Q: The target is a four helix bundle protein from Actinokineospora bangkokensis: MVFAKTYGGDVLASSSAGAIPGALATAARHRDRFVMAGHIDPYDDTVFNRVQLGVLVEEFEQLGELCDAEQVEALRELIGLARVAMGKVHATLLFSGD

The starting binder is a nanobody: QVKLEESGGGSVQAGGSLRLSCAASGHTSNIYNMGWFRQVPGKEREGVARIIVSLDFPWYADSVRDRFTISQDNAKNTVYLQMNSLKLEDTAIYYCTLLQRRDGRVRYGYEVWGQGTQVTVSS

In silico complex, binder last:
Amino acid sequence: MVFAKTYGGDVLASSSAGAIPGALATAARHRDRFVMAGHIDPYDDTVFNRVQLGVLVEEFEQLGELCDAEQVEALRELIGLARVAMGKVHATLLFSGD
Amino acid sequence: QVKLEESGGGSVQAGGSLRLSCAASGHTSNIYNMGWFRQVPGKEREGVARIIVSLDFPWYADSVRDRFTISQDNAKNTVYLQMNSLKLEDTAIYYCTLLQRRDGRVRYGYEVWGQGTQVTVSS
């Protein structure tokens, strides 16, 4: 599950698209290019603040070039969540490992 | 148009330390990340550590995590790899690499490579 959340813990938006793990595994195989997306831990929580989300969106846009159509749609969903979190002061994007 | 100047390699006993340096010069605007690959002759190269320069955000290969530290001096466009608790299996040629954005994008095949620095760890 991926959550755009406020500082107070309110969930602004979320995704559980089944193609997310495959897209992130592709990023992990190319960490020289996808340093931030390849950092996401499938077994633990990874949190990105507003400043980090600008770079993460760049990585997701380019990661789609290595992904299949379902993974590209999942990446568009993740970019949407990132932009929701970027639009709120003190919001974050949480990638839940469990 | 970007050149990498590498230094700091050499020979050390197992358990020892070395520090690699890599300075970028020339057209150094729009640097996305810098870091190191290493290669044992006859084997495929592997990533060691990288840093997103604008965020000071590091990544490490599992084999070096907690022993190696990557850092930067943004004013000098220079990155450093502090290598502690060195093991025999760390023996390799270490290549500094740099990726730039071109037209606002990071592109495949446009990474810049240094000449390589030998690191030799002996028992």

Where do they meet?

A: On the target's loop from Arg31 to Phe34 and its helical residues Val35, Met36, His39, Val51, Gln52, Val55, Glu58, Glu59 and Gln62. Each chain is numbered sequentially, without antibody conventions. Every structure and outcome here is a prediction, and none comes from measurement. Each mutant is compared with the baseline, the best design so far.

Q: What does R101L do in CDR3?

A: The calculation strongly disfavors it. Arg101 forms a salt bridge with target Glu58, while the leucine mutant has no reliable pose. Losing the charge pair is the likely cause.

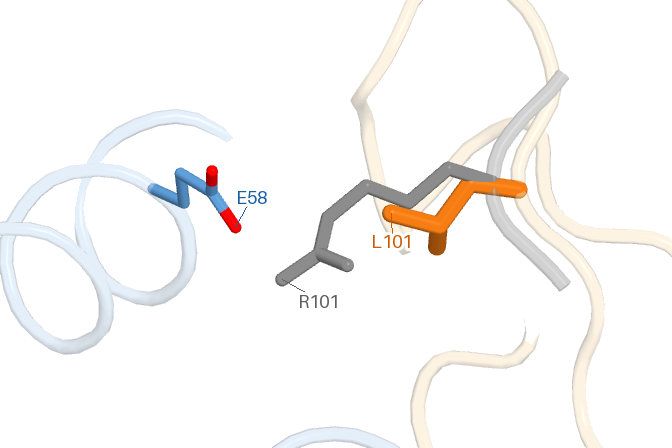
R101L overlaid on the baseline pose near target Glu58, with the old side chain gray, the new one orange and target residues blue. Here and below, any dashes link polar atoms that lie close in one sampled model; the text follows the consensus of the predictions, so the two can differ.

Q: And F57D, in CDR2?

A: It is heavily disfavored. Phe57 rests against target Val35, Met36 and His39, and the mutant cannot be placed with confidence. A small, charged aspartate probably suits this largely nonpolar patch poorly.

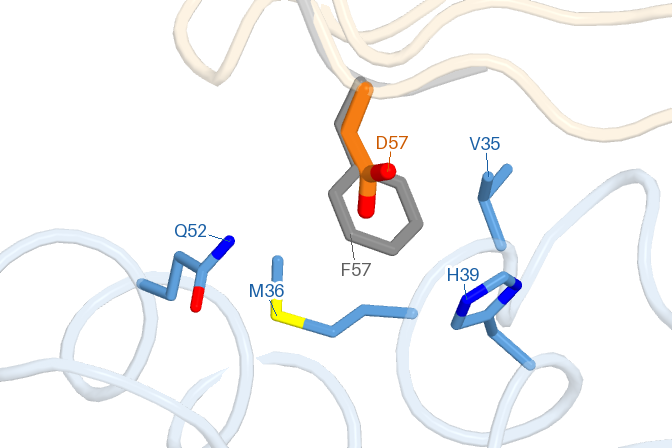
F57D overlaid on the baseline pose, with target Val35, Met36, His39 and Gln52.

Q: R50K keeps a positive charge in CDR2. How does it fare?

A: It is strongly disfavored. Arg50 lies against target Asp32 and Val35; with lysine, no dependable complex emerges. Charge alone seems insufficient, so arginine's reach or flat guanidinium group may matter.

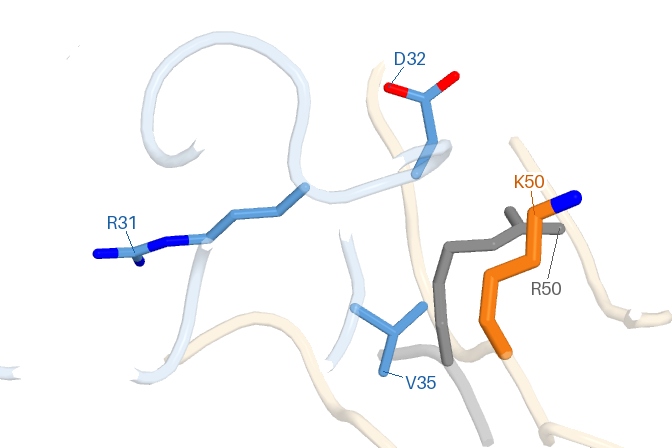
R50K beside target Arg31, Asp32 and Val35.

Q: What about V106K, in CDR3?

A: The calculation disfavors it. Val106 makes backbone hydrogen bonds to target Arg33 and Gln62, and the mutant's placement is uncertain. Lysine has the same backbone groups, so those bonds do not explain the result.

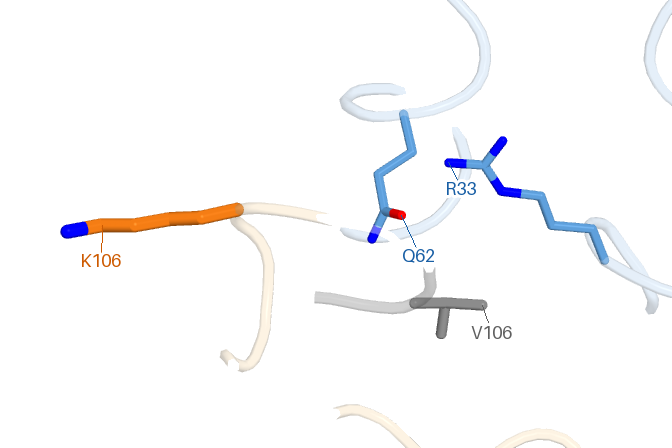
V106K overlaid on the baseline pose, with target Arg33 and Gln62.

Q: How does N33L do in CDR1?

A: It is favored and joins the baseline. Binder Asn33 touches target Val35 and hydrogen-bonds to the backbone of Asp32. Leucine gives up that bond and packs against target Arg33 and Val35. Binder Trp59 also gains contact with target Asp32 and Val35, while binder Arg105 loses its salt bridge to target Glu65. Better packing plausibly outweighs the polar losses.

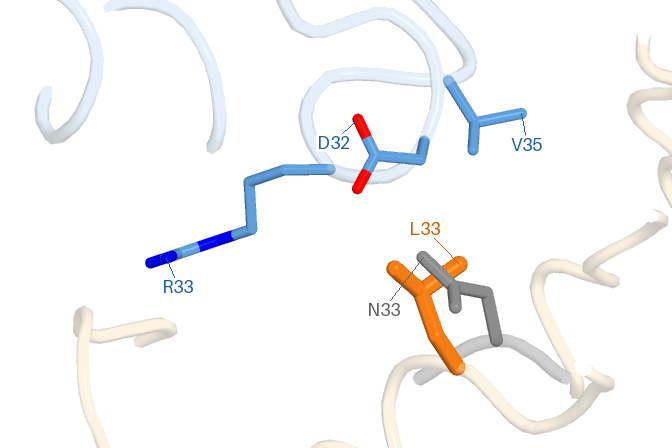
N33L beside target Asp32, Arg33 and Val35.

Q: What if that leucine becomes alanine, L33A?

A: That is disfavored by a wide margin, with no trustworthy pose. A lone methyl group probably cannot reach target Arg33 and Val35 as leucine does.

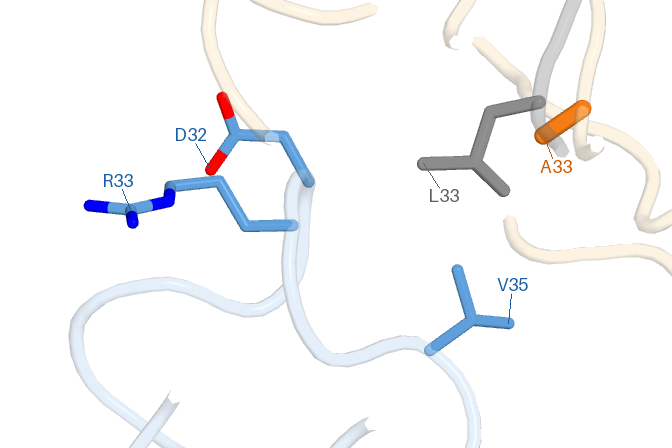
L33A with target Asp32, Arg33 and Val35.

Q: And R102I, in CDR3?

A: The calculation favors it, so it is carried forward. Neither residue touches the target consistently. Binder Tyr108 gains a hydrogen bond to the backbone of target Arg33, suggesting an indirect effect on loop shape, but the cause is unclear.

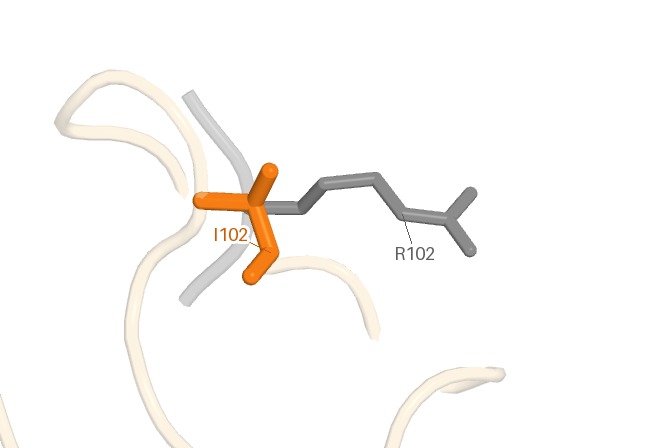
R102I, with no target residue near enough to draw.

Q: Back in CDR1, what does L33P do?

A: It is strongly disfavored. In this baseline Leu33 only grazes target Asp32, Arg33 and Val35, yet proline leaves the complex unresolved. Its ring restricts the backbone and may distort the loop.

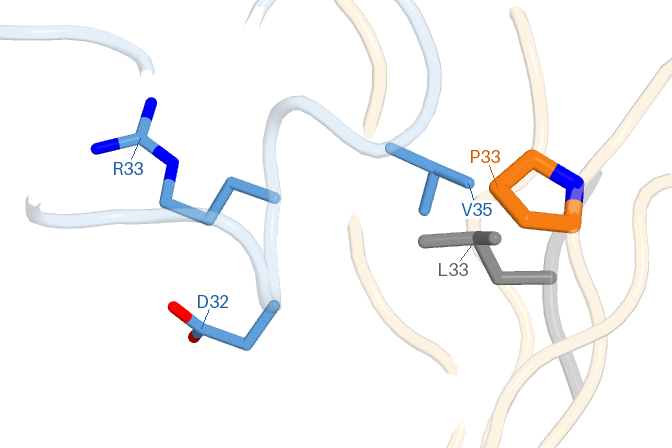
L33P near target Asp32, Arg33 and Val35.

Q: How about G104Y, in CDR3?

A: The calculation heavily disfavors it. Gly104 just brushes target Glu58, and the mutant finds no convincing placement. There may be no room for a ring, or the loop may need glycine's flexibility.

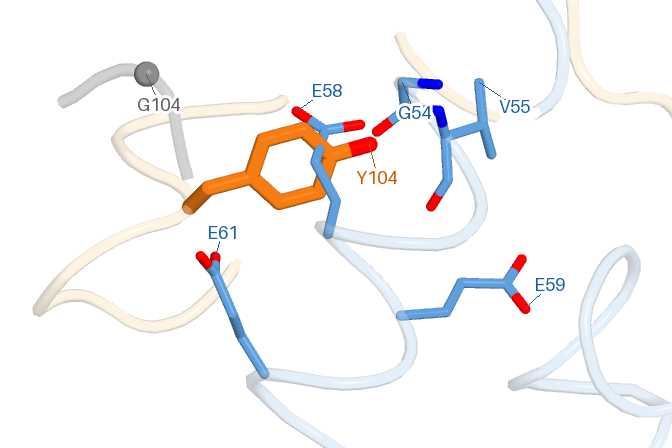
G104Y overlaid on the baseline pose, with target Gly54, Val55, Glu58, Glu59 and Glu61.

Q: I52M keeps a CDR2 position hydrophobic. What happens?

A: It is strongly disfavored. Ile52 nestles against target Val35, Met36 and Val55, whereas methionine yields no reliable arrangement. A longer, more flexible chain presumably fits this patch less well.

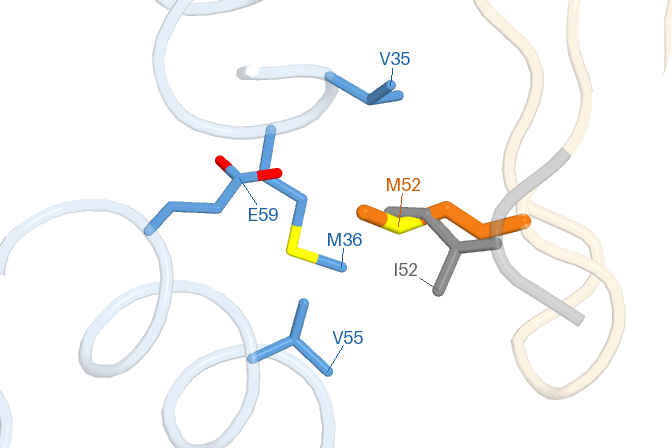
I52M with target Val35, Met36, Val55 and Glu59.

Q: What does R50L give?

A: A heavily disfavored mutant with an uncertain pose. Arg50 now both touches target Asp32 and hydrogen-bonds to its backbone, a bond leucine's side chain cannot make. Together with the lysine result, this suggests a need for arginine itself.

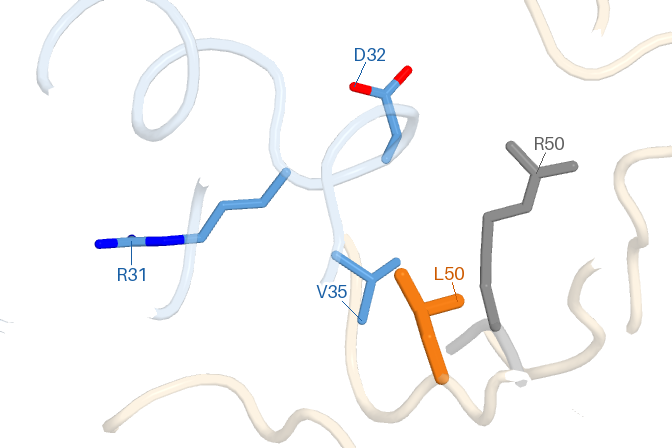
R50L near target Arg31, Asp32 and Val35.

Q: And I52V?

A: The calculation strongly disfavors it. Valine keeps isoleucine's branching but is a carbon shorter, perhaps too short to fill the space at target Val35, Met36 and Val55, and no clear pose emerges. Given methionine's result, exact shape seems to matter.

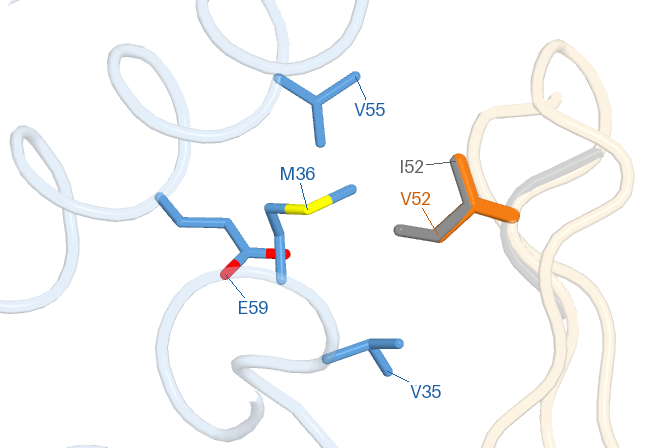
I52V overlaid on the baseline pose, with target Val35, Met36, Val55 and Glu59.

Q: What comes of Y108P, in CDR3?

A: It is disfavored. Tyr108 lies against target Arg33, Phe34 and Gln62 and bonds to the Arg33 backbone; proline keeps only the Arg33 packing. Binder Val106 also loses its contact with target Glu58 and its backbone bond to Gln62. Binder Tyr32 gains a bond to the target's Arg33 backbone, apparently too little compensation.

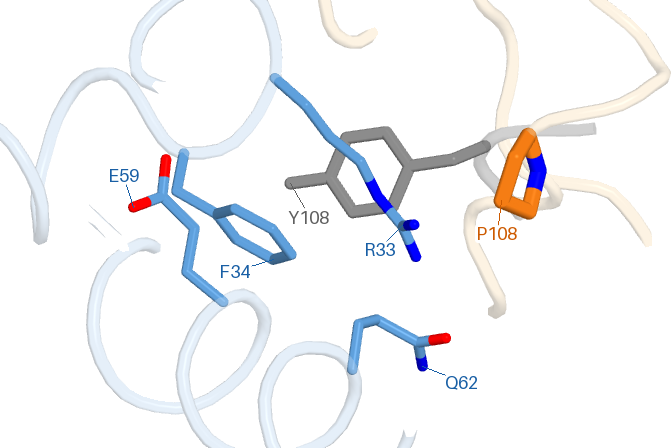
Y108P with target Arg33, Phe34, Glu59 and Gln62.

Q: How does V106I fare?

A: It is favored and enters the baseline. Val106 contacts target Glu58 and Gln62, with a backbone bond to the latter. Isoleucine instead sits against Glu58 and Glu59, and binder Tyr32 gains a hydrogen bond to the backbone of target Arg33. The extra carbon may better cover the glutamates' nonpolar stems.

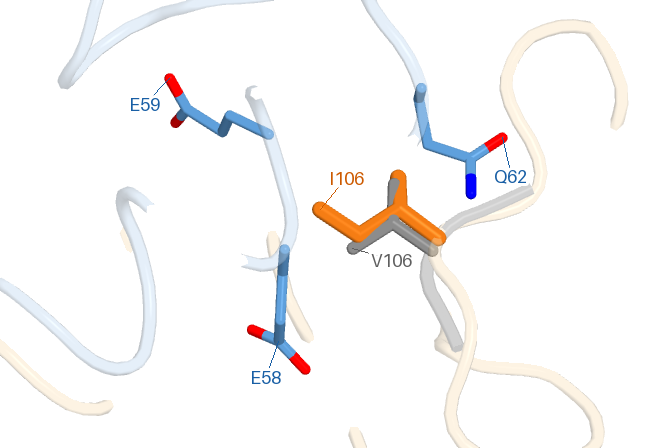
V106I beside target Glu58, Glu59 and Gln62.

Q: What about L33V?

A: It is disfavored by a large margin. Leu33 now rests on target Val35, and the valine mutant cannot be reliably positioned. Like alanine and proline, valine may lack the necessary reach.

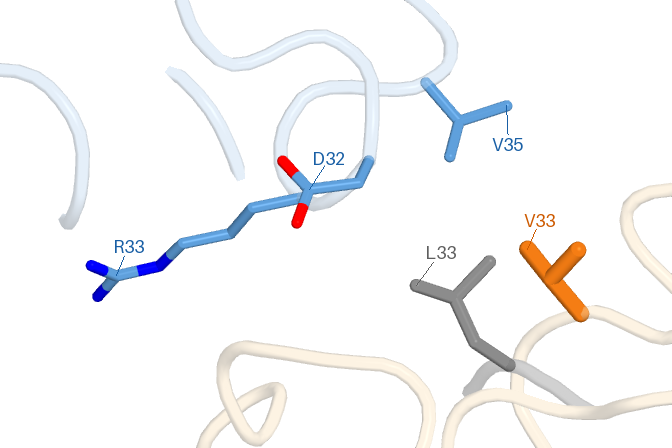
L33V with target Asp32, Arg33 and Val35.

Q: Next door in CDR1, what does Y32M do?

A: The calculation strongly disfavors it. Tyr32 leans on target Glu59 and hydrogen-bonds to both Glu59 and the backbone of target Arg33. Methionine gives no dependable pose, probably because it cannot bridge the two.

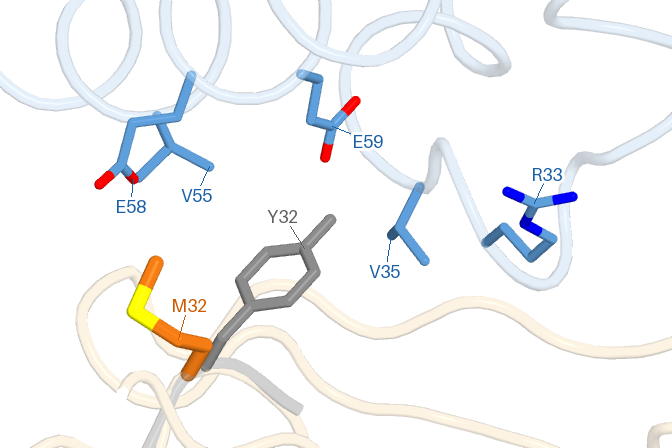
Y32M overlaid on the baseline pose, with target Arg33, Val35, Val55, Glu58 and Glu59.

Q: And I106L?

A: It is disfavored. Leucine keeps isoleucine's contacts with target Glu58 and Glu59 and adds packing and a backbone bond at Gln62, while binder framework Phe37 gains contact with target Asp32. These gains do not explain the outcome; isoleucine's branch near the backbone may hold the loop better.

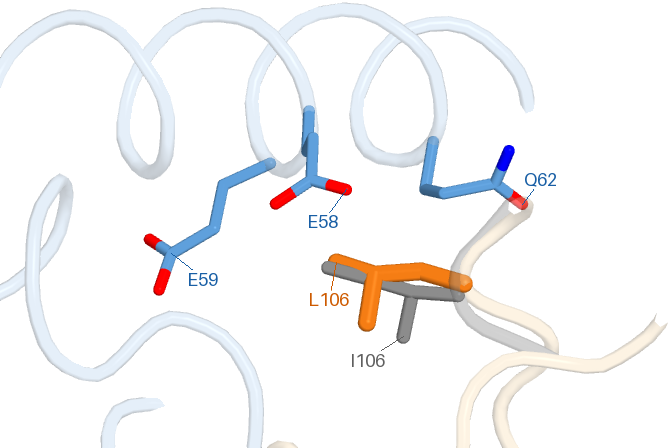
I106L near target Glu58, Glu59 and Gln62.

Q: Y32F removes a hydroxyl. What is the effect?

A: The mutant is heavily disfavored and has no well-defined pose. Phenylalanine keeps the ring but cannot make tyrosine's hydrogen bonds to target Glu59 and the Arg33 backbone, which points to the hydroxyl as crucial.

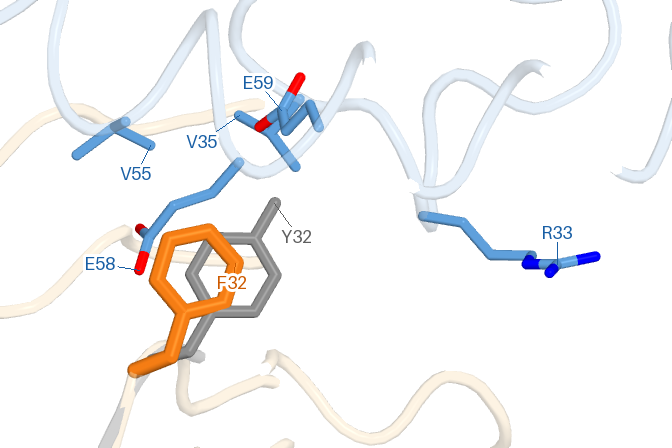
Y32F overlaid on the baseline pose, with target Arg33, Val35, Val55, Glu58 and Glu59.

Q: How does I106A do?

A: The calculation strongly disfavors it. Isoleucine's packing against target Glu58 and Glu59 disappears, and alanine only skims Gln62. It is probably too small to cover this surface.

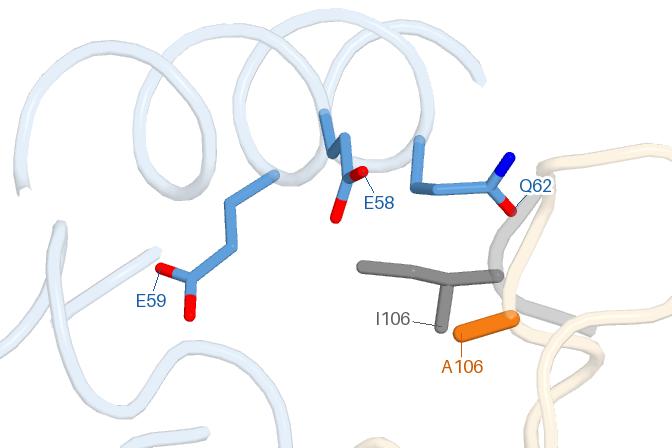
I106A with target Glu58, Glu59 and Gln62.

Q: Which design comes out best overall?

A: The one carrying N33L, R102I and V106I, which is strongly favored over the start and has a confidently predicted interface: QVKLEESGGGSVQAGGSLRLSCAASGHTSNIYLMGWFRQVPGKEREGVARIIVSLDFPWYADSVRDRFTISQDNAKNTVYLQMNSLKLEDTAIYYCTLLQRIDGRIRYGYEVWGQGTQVTVSS

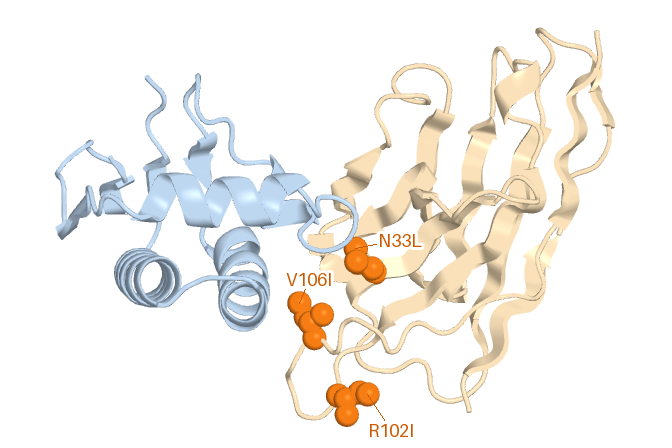
The final complex, with the target pale blue, the binder pale orange and the N33L, R102I and V106I side chains as orange spheres.

Q: So what does this target want from a binder?

A: The predictions favor closely fitted hydrophobic side chains around target Val35, Met36 and Val55: leucine at binder position 33, isoleucine at 52 and phenylalanine at 57. Binder Leu55 and Trp59 extend that packing, though no mutation tests them.

Around this patch they favor specific polar partners. Binder Tyr32 links target Glu59 to the Arg33 backbone, binder Arg50 and Tyr108 bond to the backbones of target Asp32 and Arg33 respectively, and binder Arg101 pairs with target Glu58. In CDR3, isoleucine does best among the residues tried at 106, and it is favored over arginine at 102 despite making no steady contact.

The predictions disfavor a charge at binder position 57 or 106, proline at 33 or 108, tyrosine in place of Gly104, and smaller side chains at 33, 52 or 106. Even conservative mutations such as R50K, I52V and Y32F are strongly disfavored, so this site appears to select for exact shape and hydrogen-bonding groups within each chemical class.